Designing a minibinder for a plasmid stabilization system protein

The target is a plasmid stabilization system protein from Planctomycetota.

Target sequence: MLQPIFTGPARRDLGAIWKHIAADSAEAADRFVDEVDRRIHLLCAQPTQGERDHRVGGCRRVLIGRYLLFYEQAGRELRILRLYHSARRIEKMRLRPDDSP

Starting binder sequence: NELIEEIGKEGLKALKKVSKKNPNSLEFFKIRMNAEVRFEKIAKKHGKTEEDMEEVVIQFHDIAFEVAEKRLSEEEVLKKNEEFRKILKKYLQ

The two are predicted to dock like this:
Amino acid sequence: MLQPIFTGPARRDLGAIWKHIAADSAEAADRFVDEVDRRIHLLCAQPTQGERDHRVGGCRRVLIGRYLLFYEQAGRELRILRLYHSARRIEKMRLRPDDSP
Amino acid sequence: NELIEEIGKEGLKALKKVSKKNPNSLEFFKIRMNAEVRFEKIAKKHGKTEEDMEEVVIQFHDIAFEVAEKRLSEEEVLKKNEEFRKILKKYLQ
């Protein structure tokens, strides 16, 4: 079973999404995070569930509510790369941690 | 000094909770985010801005990670919250 790891950009994305939802309800924001957690556990058991994203490296994506979660497998890790609103154009997003600062 | 006491109390509650959590878990994430929102609400009530709180919030998260990573005891958590209260005084007084 893979170990889930959030990248820096993915943690920032989740924080921004959490705050966005929490403006109306902190309880709803926590429930969204719980759903993200549940889906990540499923991916750690079967990492090939997500749709392959051929436009952006060798990563995969799954839909969680209105957000796409982008991830890749690296050895024994399931690396969460980004969370992005599903209506946004994804060709311009960066999926990996910025290796420069 | 009501501001520092109110945020300090919320800080201690959060630090006690995170001392028992895996720092990579989303439970740890939720505790930290909820604490941050509570700090900002208290600060706004006392006339402080998000800019005033920026460094305080950064240092609180650093303390929370240390508490969870080192699995600090209850007594050590109290000492860490005193460290946080000193940060509050430095930036908010």
């Amino acid at each position: 079973m893979l170990q889930p790891i959030f990248t820096g950009p993915a943690r920032r994305d989740l924080g921004a999404i959490w705050k966005h939802i929490a403006a109306d309800s902190a309880e709803a924001a926590d429930r969204f995070v719980d759903e993200v957690d549940r889906r990540i556990h499923l991916l750690c058991a079967q990492p090939t569930q997500g749709e392959r994203d051929h436009r952006v490296g060798g990563c995969r994506r799954v839909l969680i509510g209105r957000y796409l979660l982008f991830y890749e497998q690296a050895g024994r890790e399931l690396r969460i790369l980004r969370l992005y609103h599903s209506a946004r154009r994804i060709e311009k997003m960066r999926l990996r941690p910025d290796d420069s600062p | 000094n009501e501001l520092i006491e109110e945020i300090g109390k919320e800080g201690l509650k959060a630090l006690k909770k995170v001392s028992k959590k895996n720092p990579n878990s989303l439970e740890f994430f939720k505790i930290r985010m909820n604490a941050e929102v509570r700090f900002e609400k208290i600060a706004k009530k006392h006339g402080k801005t998000e800019e005033d709180m920026e460094e305080v919030v950064i240092q609180f998260h650093d303390i929370a990670f240390e508490v969870a990573e080192k699995r600090l005891s209850e007594e050590e958590v109290l000492k860490k919250n005193e460290e946080f209260r000193k940060i509050l005084k430095k930036y908010l007084q």

All structures and binding outcomes described here are computed predictions, not laboratory measurements.

1. What happens on changing the binder's Phe29 to Gln, given that this helix 2 residue rests against the target's Leu14, Gly15, Trp18 and Val33? The variant is expected to be a much weaker binder, so the starting design remains the parent sequence. No reliable bound arrangement emerges. A polar amide is probably a poor replacement for an aromatic ring on this largely nonpolar patch.

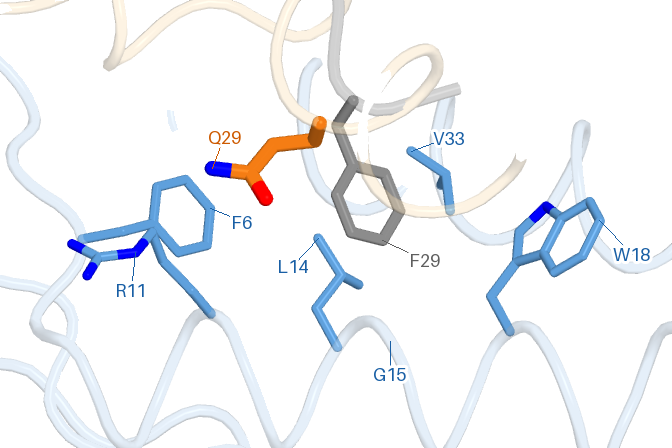
Phe29 to Gln, with the old side chain gray, the new one orange, and target residues including Leu14, Trp18 and Val33 blue. Each close-up shows one of several predicted models, with close polar atoms joined by dashes; a bond that most other predictions lack is treated as absent in the text.

2. The binder's Lys30, also in helix 2, lies against the target's Asp30 and Val33 and forms a salt bridge with its Asp34. How does Lys30 to Arg fare? The calculation strongly disfavors it and cannot place the binder with confidence. Since arginine keeps the positive charge, lysine's shape or its compact charged tip may matter too.

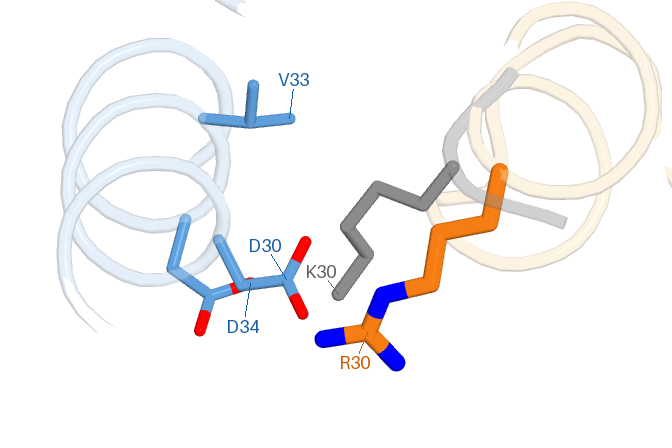
Lys30 to Arg, beside the target's Asp30, Val33 and Asp34.

3. What follows from Leu26 to Arg, at a helix 2 position that touches the target's Phe6, Val33 and Asp37? A much weaker binder is expected, with no dependable structure for the complex. Arginine could in principle pair with that aspartate, but losing leucine's fit against the nonpolar neighbors likely costs more.

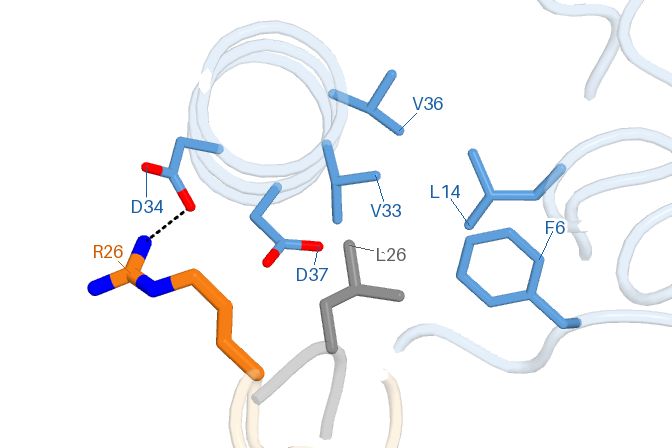
Leu26 to Arg, near the target's Phe6, Val33 and Asp37.

4. How does Leu26 to His suit the same target patch of Phe6, Val33 and Asp37? This substitution is heavily disfavored, and its contacts are uncertain. Histidine and arginine differ in shape but are both more polar than leucine, which suggests that the site prefers a hydrophobic side chain.

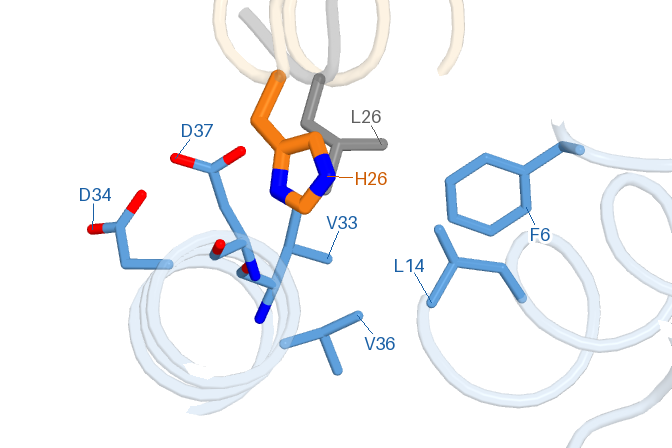
Leu26 to His, with the target's Phe6, Val33 and Asp37.

5. What does Lys30 to Ile do, where lysine meets both the target's nonpolar Val33 and its acidic Asp30 and Asp34? Predicted binding is far weaker, and the model settles on no clear placement. Isoleucine offers hydrocarbon surface but cannot form a salt bridge, a plausible part of the loss.

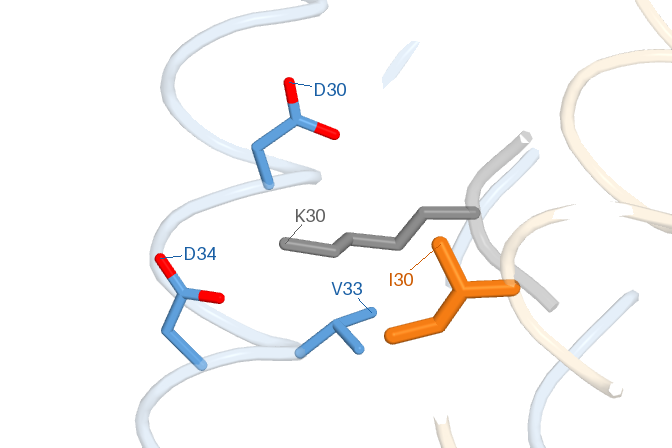
Lys30 to Ile, near the target's Asp30, Val33 and Asp34.

6. This round combines Phe29 to Asp with Asn34 to Gly, both in helix 2. The phenylalanine covers the target's patch around Leu14, while the asparagine touches the target's Trp18 and hydrogen bonds to its Asp30. What is the result? The pair is strongly disfavored and yields no trustworthy complex. Charge on a nonpolar surface, a lost hydrogen bond and glycine's tendency to loosen helices could all contribute.

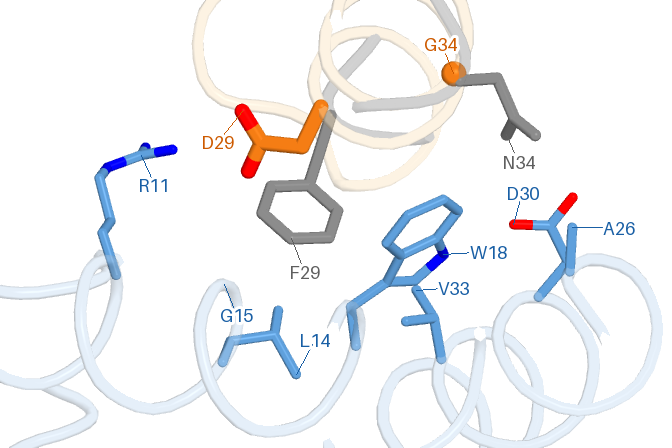
Phe29 to Asp and Asn34 to Gly, overlaid on the parent's pose near the target's Leu14, Trp18 and Asp30.

7. What is the effect of Lys30 to Ala, which shortens the side chain reaching the target's Asp30, Val33 and Asp34? The design is expected to be a much weaker binder. Its position on the target is unresolved, but a methyl group presumably supplies little of lysine's packing and none of its charge pairing.

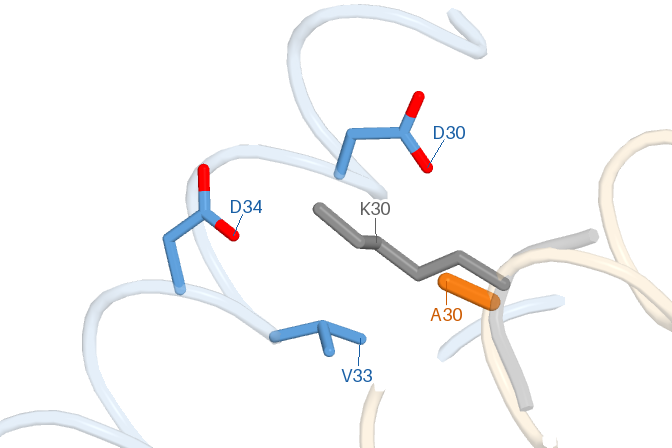
Lys30 to Ala, with the target's Asp30, Val33 and Asp34.

8. How does Lys30 to Asn compare, placing a neutral polar group by the target's Asp30, Val33 and Asp34? It is disfavored by a wide margin, with no convincing binding mode. Together, the substitutions here suggest that lysine's reach, shape and charge work in combination.

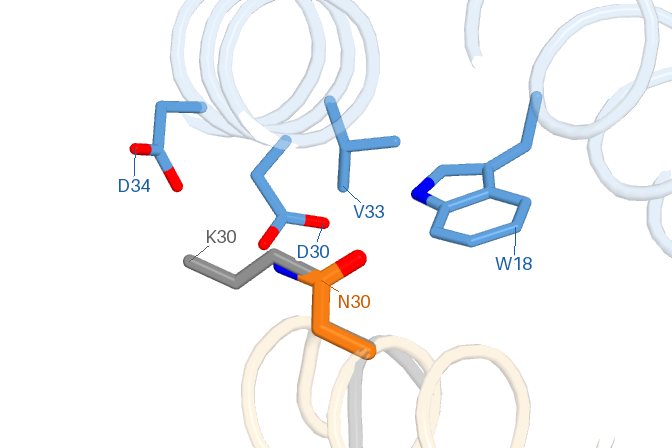
Lys30 to Asn, overlaid on the parent's pose beside the target's Asp30, Val33 and Asp34.

9. Neither the binder's Leu3, in helix 1, nor its Leu72, in a loop, makes lasting contact with the target. What comes of Leu3 to Met together with Leu72 to Lys? The variant is expected to be a stronger binder, and both substitutions enter the parent sequence. Neither new residue steadily touches the target, so contacts do not explain the gain, and neither can be credited alone.

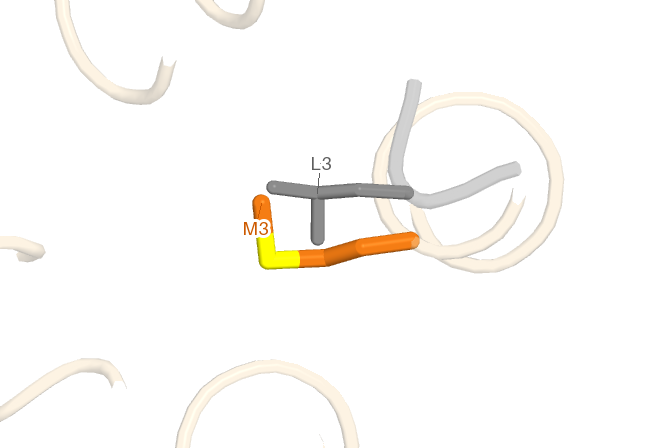
Leu3 to Met, with no target residue close enough to be drawn.

10. Met33, in the binder's helix 2, leans on the target's Trp18 and Lys19. How does the calculation treat Met33 to Ala? It strongly disfavors the change and finds no well-defined complex. Methionine's flexible, sulfur-containing chain suits aromatic surfaces, and alanine is probably too short to fill the same space.

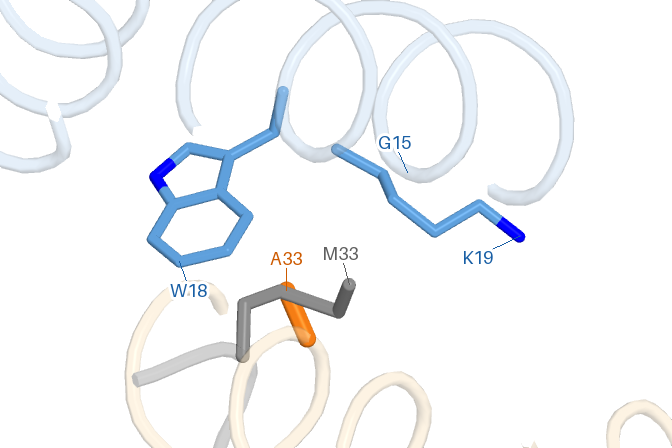
Met33 to Ala, beside the target's Gly15, Trp18 and Lys19.

11. What happens with Asn34 to Val plus His61 to Phe? The asparagine contacts the target's Trp18 and Asp30, whereas the histidine, in helix 3, has no consistent target partner. Much weaker binding is predicted, without a reliable view of the new contacts. Valine cannot supply asparagine's side-chain hydrogen bond, although the helix 3 substitution may also contribute.

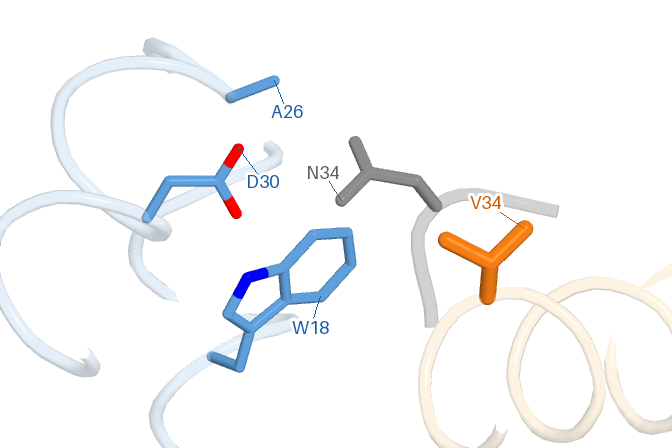
Asn34 to Val, near the target's Trp18, Ala26 and Asp30.

12. The binder's Leu26 and Phe29 together cover a target surface that includes Phe6, Leu14, Trp18 and Val33. Where does Leu26 to Arg with Phe29 to Val lead? The combination is heavily disfavored, and its bound geometry is uncertain. The arginine was already costly alone in round 3, so valine's own effect cannot be read from this result.

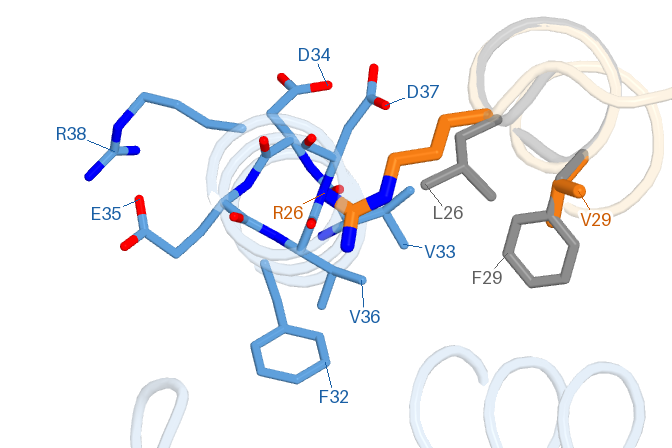
Leu26 to Arg and Phe29 to Val, overlaid on the parent's pose with the target's Val33, Asp34 and Asp37.

13. How does Phe29 to Asn fare alongside Glu40 to Ser? The ring sits against the target's Leu14, Gly15, Trp18 and Val33, while the glutamate, farther along helix 2, makes no persistent contact. A far weaker binder is expected, and no clear complex forms in the model. Loss of the ring is the likelier cause, given round 1, though this pair does not isolate it.

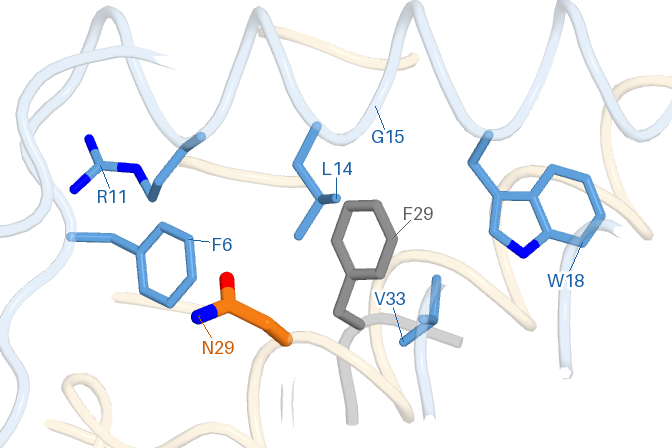
Phe29 to Asn, with the target's Leu14, Gly15, Trp18 and Val33.

14. Val37, in the binder's helix 2, touches only the target's Trp18. What does Val37 to Lys bring? The calculation favors it, and it joins the parent sequence. Lysine keeps the tryptophan contact, extends to the target's Ala22 and Ala26, and hydrogen bonds to the Ala22 backbone. Its length appears to engage surface that valine cannot reach.

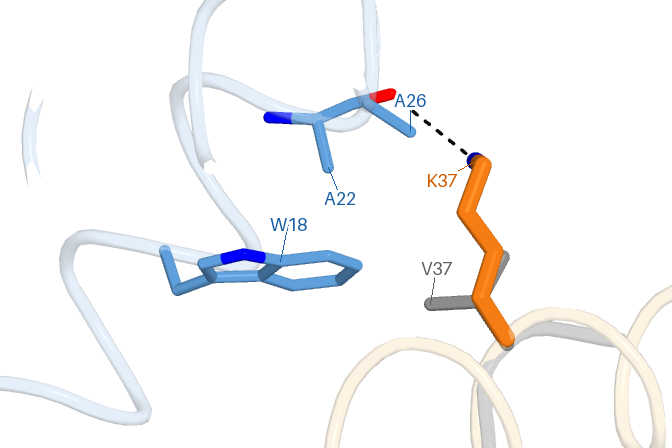
Val37 to Lys, beside the target's Trp18, Ala22 and Ala26.

15. What about Asn34 to Ile, replacing the amide that touches the target's Trp18 and hydrogen bonds to its Asp30? The variant is expected to be a much weaker binder, with no secure placement. A branched hydrocarbon probably fits poorly next to the aspartate and deprives it of a polar partner.

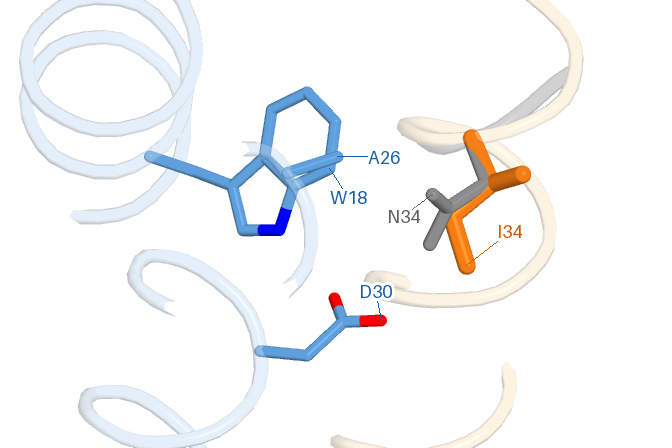
Asn34 to Ile, overlaid on the parent's pose near the target's Trp18, Ala26 and Asp30.

16. The binder's Lys37 now meets the target's Trp18, Ala22 and Ala26 and bonds to its backbone. How does Lys37 to His compare? A stronger binder is expected, so histidine is carried forward. It touches Trp18 and Ala22 but gives up Ala26 and the hydrogen bond, while the binder's Glu27 comes near the target's similarly charged Asp34. These contacts do not readily explain the gain, though a ring may fit better against the tryptophan.

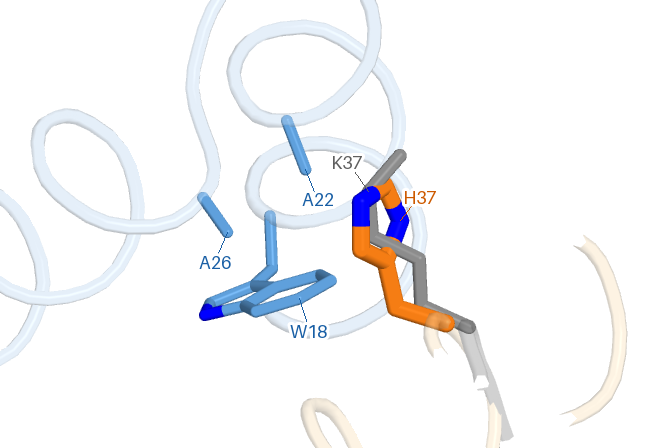
Lys37 to His, with the target's Trp18, Ala22 and Ala26.

17. What results from His37 to Ser, where the ring lies against the target's Trp18 and Ala22? The substitution is disfavored, and the parent sequence keeps histidine. Serine retains only the tryptophan contact, as valine did, which supports the idea that reaching Ala22 helps.

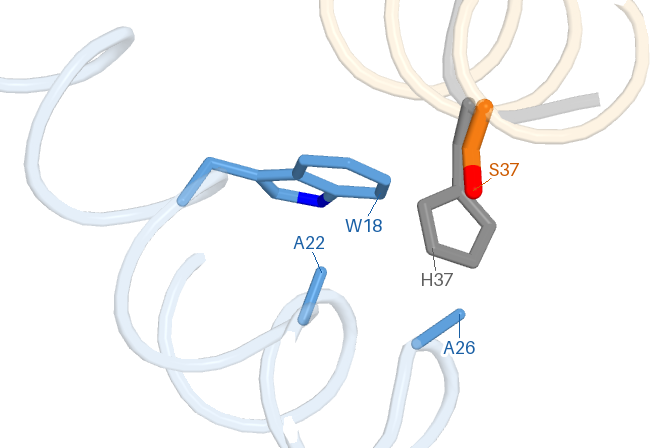
His37 to Ser, near the target's Trp18, Ala22 and Ala26.

18. How does Asn34 to His perform, given asparagine's contact with the target's Trp18 and hydrogen bond to its Asp30? Predicted binding is much weaker. Histidine nevertheless keeps both interactions and also presses against Asp30. Elsewhere, the binder's Glu27 moves away from the target's Asp34, and the binder's Glu36 loses its salt bridge to the target's Lys19. The larger side chain may shift the helix, so a hydrogen bond alone seems insufficient.

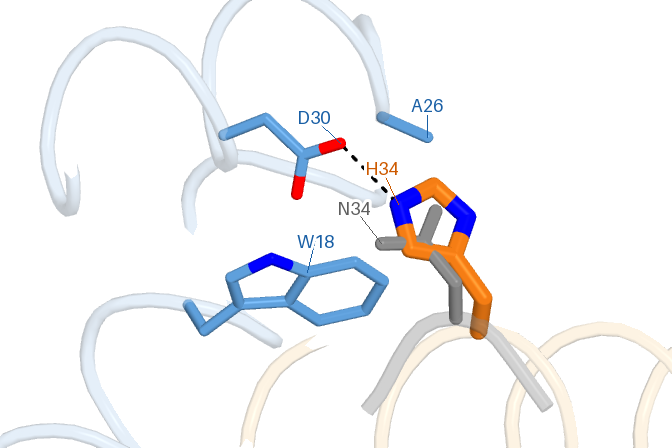
Asn34 to His, beside the target's Trp18, Ala26 and Asp30.

19. What happens when Lys30 to Val accompanies Asn34 to His? The lysine contacts the target's Asp30, Val33 and Asp34, and the asparagine its Trp18 and Asp30. The calculation strongly disfavors the pair. Valine touches only Val33, losing the salt bridge, while histidine makes the same contacts as in round 18 and the binder's Glu27 again leaves the target's Asp34. Histidine is costly alone, so valine's share is uncertain.

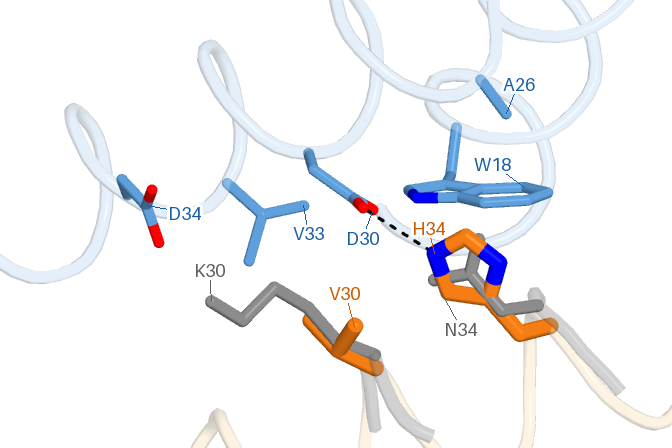
Lys30 to Val and Asn34 to His, with the target's Trp18, Asp30, Val33 and Asp34.

The best design comes from round 16 and is expected to be a much stronger binder than the starting one. Its net substitutions are Leu3 to Met, Val37 to His and Leu72 to Lys.

Final binder sequence: NEMIEEIGKEGLKALKKVSKKNPNSLEFFKIRMNAEHRFEKIAKKHGKTEEDMEEVVIQFHDIAFEVAEKRKSEEEVLKKNEEFRKILKKYLQ

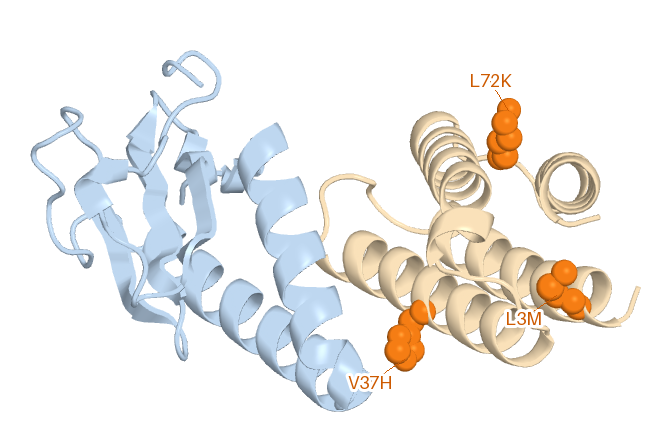
The final complex, with the target pale blue, the binder pale orange, and side chains that differ from the start as orange spheres.

Against this target, the predictions favor an interface carried by the binder's helix 2. Its hydrophobic center has leucine at position 26 against the target's Phe6 and Val33, phenylalanine at 29 over the target's Leu14, Gly15, Trp18 and Val33, and methionine at 33 along the target's Trp18 and Lys19. Beside this center, the binder's Lys30 pairs with the target's Asp34, its Asn34 with the target's Asp30, and its Glu36 with the target's Lys19, although that last pairing is not tested directly. Binder position 37 does best with a side chain that spans the target's Trp18 and Ala22, with histidine ahead of lysine.

The predictions argue against polar or charged residues at binder positions 26 and 29, trimming position 33 or 37, and bulkier or nonpolar replacements for Asn34. They also favor keeping Lys30, where even arginine fares poorly, so matching a charge or a hydrogen bond seems to need a matching shape as well.